# Nanobody variants against a CYTH domain-containing protein

The target was a CYTH domain-containing protein from Planctomycetota: MDLVHVEIEAKLKVDSPREVEQRLSQCGASFVGEVMQTDWYFDTADRELTAADKCLRLRIENTGSRERLVLACKGPKERDDYKKRQEAELEVNDAAATEALLGGLGYYRALAFNKRRRLWSLSGCEVALDELPLLGTFVEIEGPDAGAIARVQAMLGLSDVPHTPDSYACLIERQLSQQGQREIYL

The starting nanobody, numbered sequentially along its chain, was: DVQLVESGGGLVQPGGSLRLSCAASGRTDNLVRLGWFRQAPGKEREFIGAIGWNGDSTQYALSEKGRFTISRDNSKNTLYLQMNSLRPEDTAVYYCAASLSAKAKHEDEYQYWGQGTLVTVSS

Here is the predicted structure of the unmutated complex.
Amino acid sequence: MDLVHVEIEAKLKVDSPREVEQRLSQCGASFVGEVMQTDWYFDTADRELTAADKCLRLRIENTGSRERLVLACKGPKERDDYKKRQEAELEVNDAAATEALLGGLGYYRALAFNKRRRLWSLSGCEVALDELPLLGTFVEIEGPDAGAIARVQAMLGLSDVPHTPDSYACLIERQLSQQGQREIYL
Amino acid sequence: DVQLVESGGGLVQPGGSLRLSCAASGRTDNLVRLGWFRQAPGKEREFIGAIGWNGDSTQYALSEKGRFTISRDNSKNTLYLQMNSLRPEDTAVYYCAASLSAKAKHEDEYQYWGQGTLVTVSS
């Protein structure tokens, strides 16, 4: 069992997800599906994971016909033009039990939010259109290497859009901390 | 518009080995992941393992690690399943599947399926 992989992606803020999807269709992309993802982020009371640029997340995915729960740990971001970080994940079957187990280890839910994701596949890359509370719409392109991602970004007409370096968790938490809140939902 | 064809199934004695093949054809340019599943009589289809379309990132179901090996021949668009130390419990129809999603592990995450090849392990 190999629980650790390197992920590389570009995150791009967009104003018109409909236009991006039209371009995906024109480029021969294949639509995969739509999912609602609810993310619970866990950390110690002293925020040790955040301080180390690490992430522990339980993702609850719902497609309307099926619910799936994935516990993931992401390592610190590598210094690169693209977002690279090691990731390990494990499917679990009980969110409350998972939260209780993590609590027993000293990890508590520090942030929660959801997003709507429409997933496409193009030229060996995954292209996700994400709608988030507070932040609006993003395109994420995940691929095997930076060249593949750059080619897909160009195919979609997004070469001039700057990469967003921060994670969704970082962006959401920054906005919520001004209000003393730690969760937000669409 | 993607076609997957399995071959190599048949009758084998317990303790024996068998190599299954899966040929992919058609519009394969958006495929990201190839996988093997099996379905024993009266049971649900179960995941055996998968490999990335580009030949890396193999993943196996825990129960099958060590006896089964997944590999790919990039030059022929062919996926292989090498099965060793076969047992009567391995009797099943074996399916090749392809996905547009990189971490696909459940059968509903695979969009393209072969017709299956029967493997019977019996003395």

Every structure and effect on binding was computed rather than measured, with outcomes judged from the predicted interface.

## Asparagine 30 to glycine

The first variant changed binder asparagine 30 to glycine. This CDR1 side chain had hydrogen-bonded to target Ser30 and the backbone of Gly28 and Ser123, and rested against Ser121.

The predicted effect on binding was strongly unfavorable, so the starting design remained the baseline. No reliable binding arrangement emerged, plausibly because glycine removed a polar anchor.

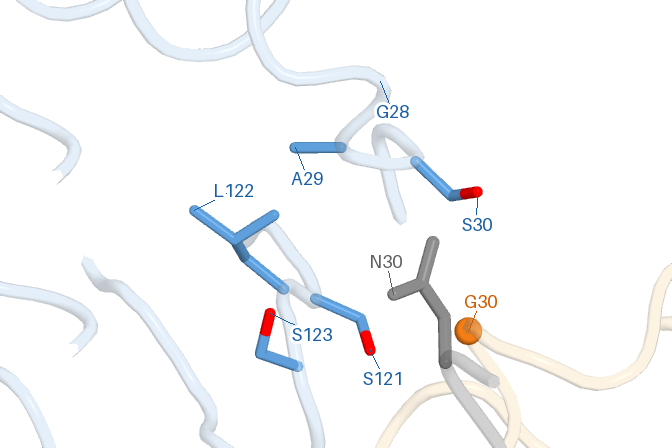
Asparagine 30 to glycine near target Gly28, Ser30 and Ser123, with the old residue gray, the new orange and the target's blue. These views use one predicted model apiece and draw its polar contacts as dashes; the text goes by what most predictions agree on, which may be fewer bonds.

## Lysine 103 to arginine

Next came lysine 103 to arginine, in CDR3. The lysine had formed salt bridges with target Glu7, Glu87 and Glu89.

With this replacement, predicted binding was enhanced, and the variant became the baseline. Arginine paired with target Glu89 and Glu142, and both packed against and hydrogen-bonded to His5. Its flat, charged head probably suited that mixed site. Binder Asp29 also gained a backbone hydrogen bond with target Gly124.

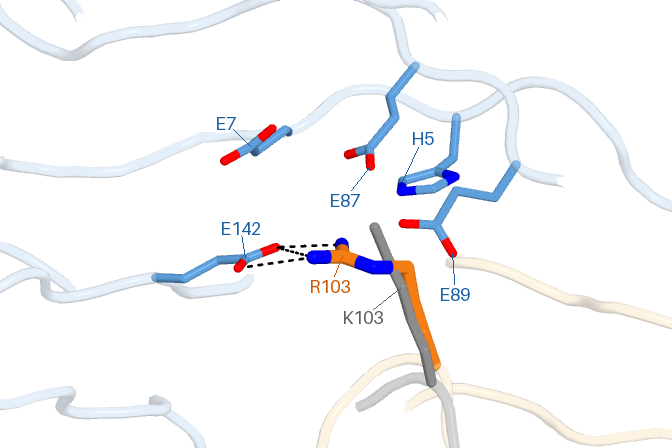
Lysine 103 to arginine, near target His5, Glu89 and Glu142.

## Valine 32 to phenylalanine, glutamate 109 to glutamine

This variant combined valine 32 to phenylalanine in CDR1 with glutamate 109 to glutamine in CDR3. The valine had rested on target Gly124, and the glutamate had salt-bridged target Arg68.

Once both were introduced, the modelled interaction weakened sharply, and neither was kept. The nanobody could not be placed with confidence. Crowding by the ring, the lost charge, or both could have been responsible.

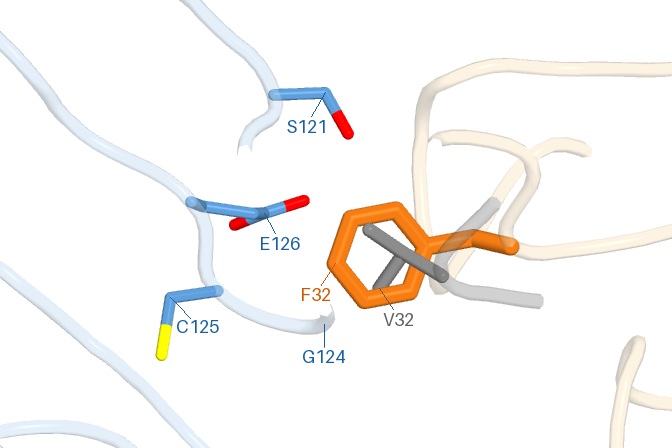
Valine 32 to phenylalanine, near target Gly124 and Cys125.

## Histidine 106 to tyrosine

Then came histidine 106 to tyrosine. This CDR3 histidine had lain against target Arg68 and hydrogen-bonded to Glu91, both on strands.

The computed effect was unfavorable, and the baseline stood. Tyrosine kept both partners, but binder Asp108 lost its salt bridge to target Arg68, suggesting that the larger ring disturbed its neighbors.

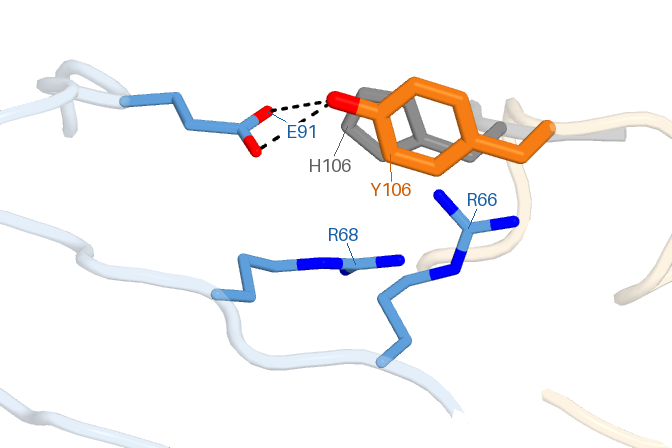
Histidine 106 to tyrosine, near target Arg68 and Glu91.

## Serine 101 to glutamate, histidine 106 to aspartate

Two CDR3 replacements arrived together: serine 101 to glutamate and histidine 106 to aspartate. The serine had grazed target Val32, Leu119 and Glu126, while the histidine had engaged Arg68 and Glu91.

With the pair applied, expected binding was reduced, and both were dropped. The glutamate packed against target Val32 and Leu119. The aspartate paired with target Arg68 but sat near negatively charged Glu91. Repulsion may have contributed, though neither replacement was tested alone.

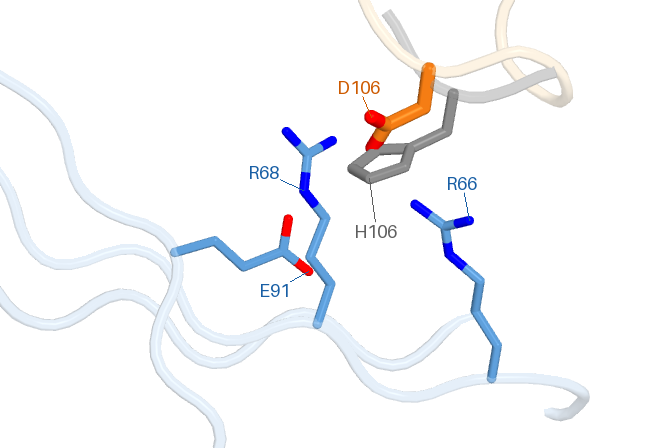
Histidine 106 to aspartate, near target Arg68 and Glu91.

## Glycine 52 to arginine

Over in CDR2, the replacement was glycine 52 to arginine. The glycine had made no lasting contact with the target.

Once arginine was introduced, the predicted interaction strengthened greatly, giving a new baseline. It formed salt bridges with target Glu7 and Glu142, hydrogen-bonded to the backbone of Gly124 and Glu142, and packed against Gly143. Binder Arg103 gave up its bridge to target Glu142, but the added contacts apparently far outweighed that loss.

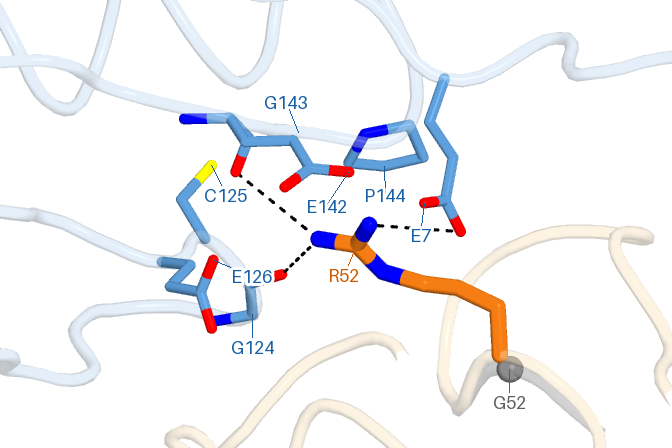
Glycine 52 to arginine, near target Glu7, Gly124 and Glu142.

## Histidine 106 to tyrosine, alongside Arg52

Histidine 106 to tyrosine returned on this baseline, where the histidine had hydrogen-bonded to both target Arg68 and Glu91.

The modelled effect was unfavorable, so histidine stayed. Tyrosine packed against target Arg66, Arg68 and Glu91, but hydrogen-bonded only to Glu91, and binder Asp108 again lost its bridge to target Arg68. Broader packing seemingly did not repay the disturbed polar network.

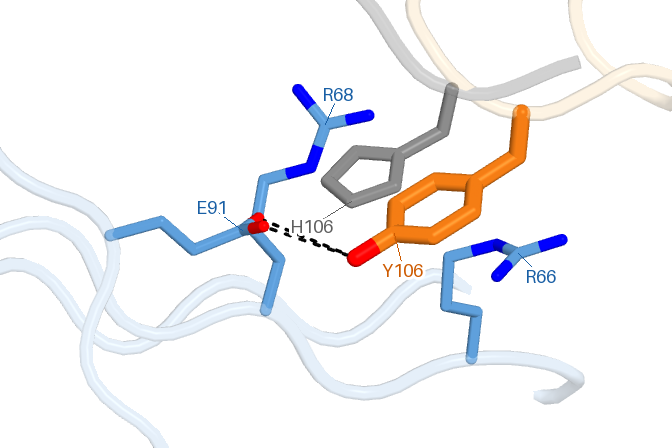
Histidine 106 to tyrosine, near target Arg66, Arg68 and Glu91.

## Valine 32 to alanine

Back in CDR1, valine 32 to alanine trimmed the side chain that had rested on target Gly124.

With alanine there, computed binding was greatly reduced, and valine was retained. Alanine made no persistent contact, and new polar contacts from binder Leu100, Ser101 and Arg103 did not compensate. A glycine leaves its backbone exposed, and valine probably had the reach to cover it.

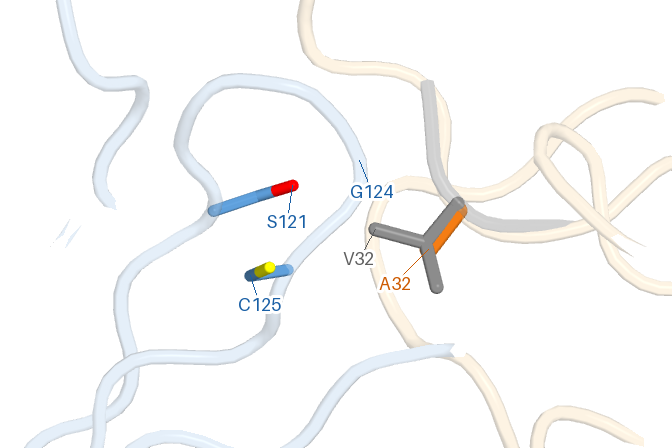
Valine 32 to alanine, near target Ser121 and Gly124.

## Aspartate 108 to glutamine

The next variant changed aspartate 108 to glutamine. This CDR3 aspartate had formed salt bridges with target Arg66 and Arg68.

Once glutamine was in place, the predicted interaction weakened, leaving the baseline unchanged. Glutamine merely brushed target Arg66, presumably because a neutral amide could not hold the arginines as a negative charge had.

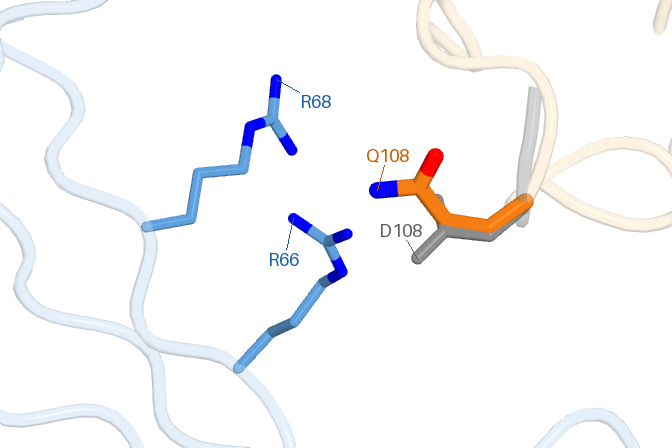
Aspartate 108 to glutamine, near target Arg66 and Arg68.

## Asparagine 30 to histidine

Asparagine 30 to histidine revisited the CDR1 residue that had linked target Gly28, Ser30, Ser121 and Ser123.

Its computed effect was unfavorable, and it was set aside. Hydrogen bonds to target Ser30 and Ser121 survived, but those to the Gly28 and Ser123 backbone vanished, and binder Leu100 lost its packing against target Ser30. The ring likely could not reproduce the amide's geometry.

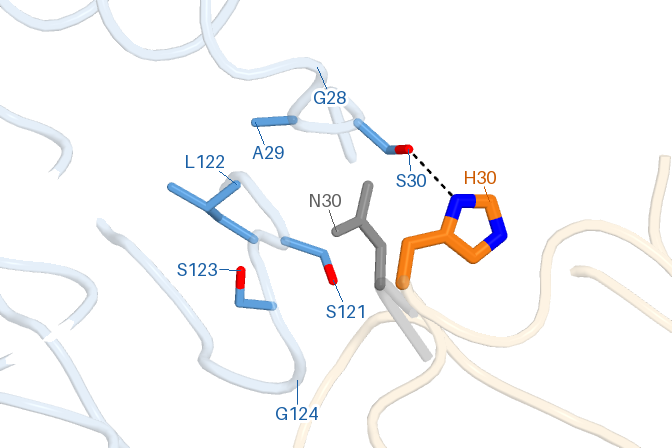
Asparagine 30 to histidine, near target Gly28, Ser30, Ser121 and Ser123.

## Leucine 31 to valine, serine 101 to asparagine

Here, leucine 31 to valine in CDR1 accompanied serine 101 to asparagine in CDR3. The leucine had lightly touched target Gly124, and the serine had skimmed target Val32, Leu119 and Glu126.

With both applied, modelled binding was reduced, and the baseline held. The new valine had no stable contact, the asparagine grazed target Leu119 and Glu126, and binder Arg103 regained target Glu142. These contacts did not explain the decline.

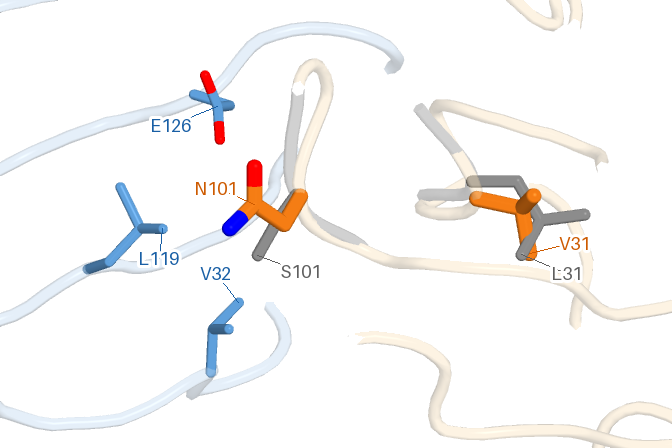
Serine 101 to asparagine and leucine 31 to valine, with target Val32, Leu119 and Glu126.

## Histidine 106 to glutamate

Histidine 106 to glutamate put an acid where the CDR3 ring had hydrogen-bonded to target Arg68 and Glu91.

Once it was introduced, the computed interaction weakened, so it was not carried forward. Both hydrogen bonds disappeared, and the glutamate lay close to target Glu91, where the like charges probably repelled.

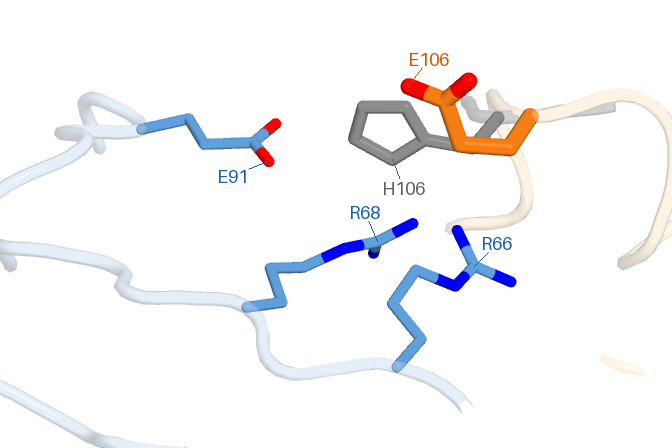
Histidine 106 to glutamate, near target Arg68 and Glu91.

## Tryptophan 53 to alanine, serine 101 to arginine

This variant joined tryptophan 53 to alanine in CDR2 with serine 101 to arginine in CDR3. The tryptophan had lacked any consistent contact, and the serine had only brushed target Val32, Leu119 and Glu126.

The predicted effect was favorable, and both entered the baseline. Alanine remained unengaged, while arginine packed against target Val32 and salt-bridged Glu61, despite the positive Arg66 nearby. Those contacts offered a plausible explanation, but the gain could be assigned only to the pair.

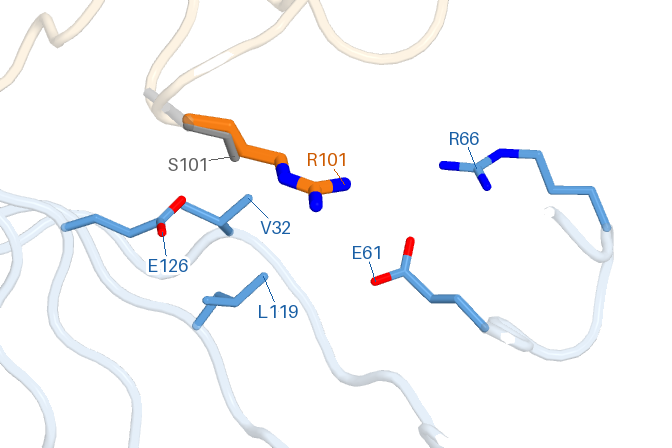
Serine 101 to arginine, near target Val32, Glu61 and Arg66.

## Asparagine 54 to isoleucine

Also in CDR2 came asparagine 54 to isoleucine. The asparagine had packed against target Gly124 and Pro144 and hydrogen-bonded to the Gly124 backbone.

With isoleucine there, expected binding was roughly maintained, and the baseline kept asparagine. The packing persisted, but the hydrogen bond went, as did the bridge from binder Arg103 to target Glu89. Hydrophobic contact may have offset those losses.

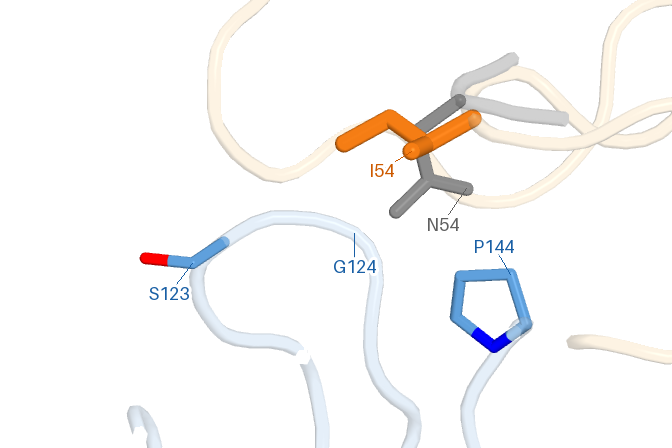
Asparagine 54 to isoleucine, near target Gly124 and Pro144.

## Arginine 101 to valine, histidine 106 to glutamine

In CDR3, arginine 101 to valine was paired with histidine 106 to glutamine. The arginine had contacted target Val32 and Glu61, and the histidine target Arg68 and Glu91.

Once both were introduced, the modelled interaction weakened, and neither was adopted. Glutamine preserved the histidine's contacts, whereas valine only skimmed the surface. Losing the bridge to target Glu61 was a plausible cause, although the two effects were not separated.

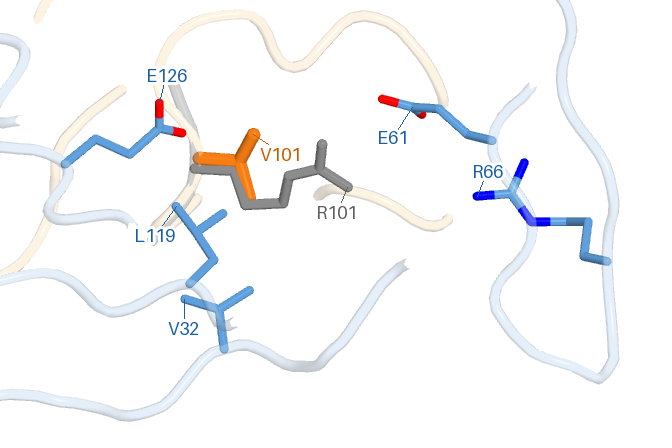
Arginine 101 to valine, near target Val32, Glu61 and Leu119.

## The resulting design

The best design carried lysine 103 to arginine, glycine 52 to arginine, tryptophan 53 to alanine and serine 101 to arginine. It was predicted to bind far better than the start, and its sequence was: DVQLVESGGGLVQPGGSLRLSCAASGRTDNLVRLGWFRQAPGKEREFIGAIRANGDSTQYALSEKGRFTISRDNSKNTLYLQMNSLRPEDTAVYYCAASLRARAKHEDEYQYWGQGTLVTVSS

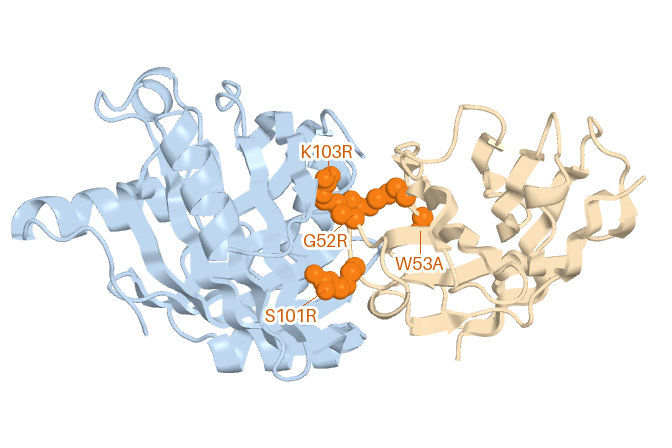
The final complex, with the target pale blue, the binder pale orange and side chains differing from the start as orange spheres.

So what did this target want? Against its loops, the predictions favored close-fitting CDR1 residues: an amide at binder position 30 for hydrogen bonds to the backbone, and valine at 32 to cover target Gly124.

Facing the target's glutamates, they favored arginine, most strongly at binder position 52, also at 103, and at 101 when paired with Ala53. Opposite target Arg66, Arg68 and Glu91, they preferred binder Asp108 and His106. Binder position 54 tolerated either asparagine or isoleucine.

The predictions argued against shrinking binder residues 30 or 32, putting histidine at 30, neutralizing 108, or placing tyrosine or an acid at 106. Phenylalanine at 32 was also suspect, though it appeared only alongside another replacement.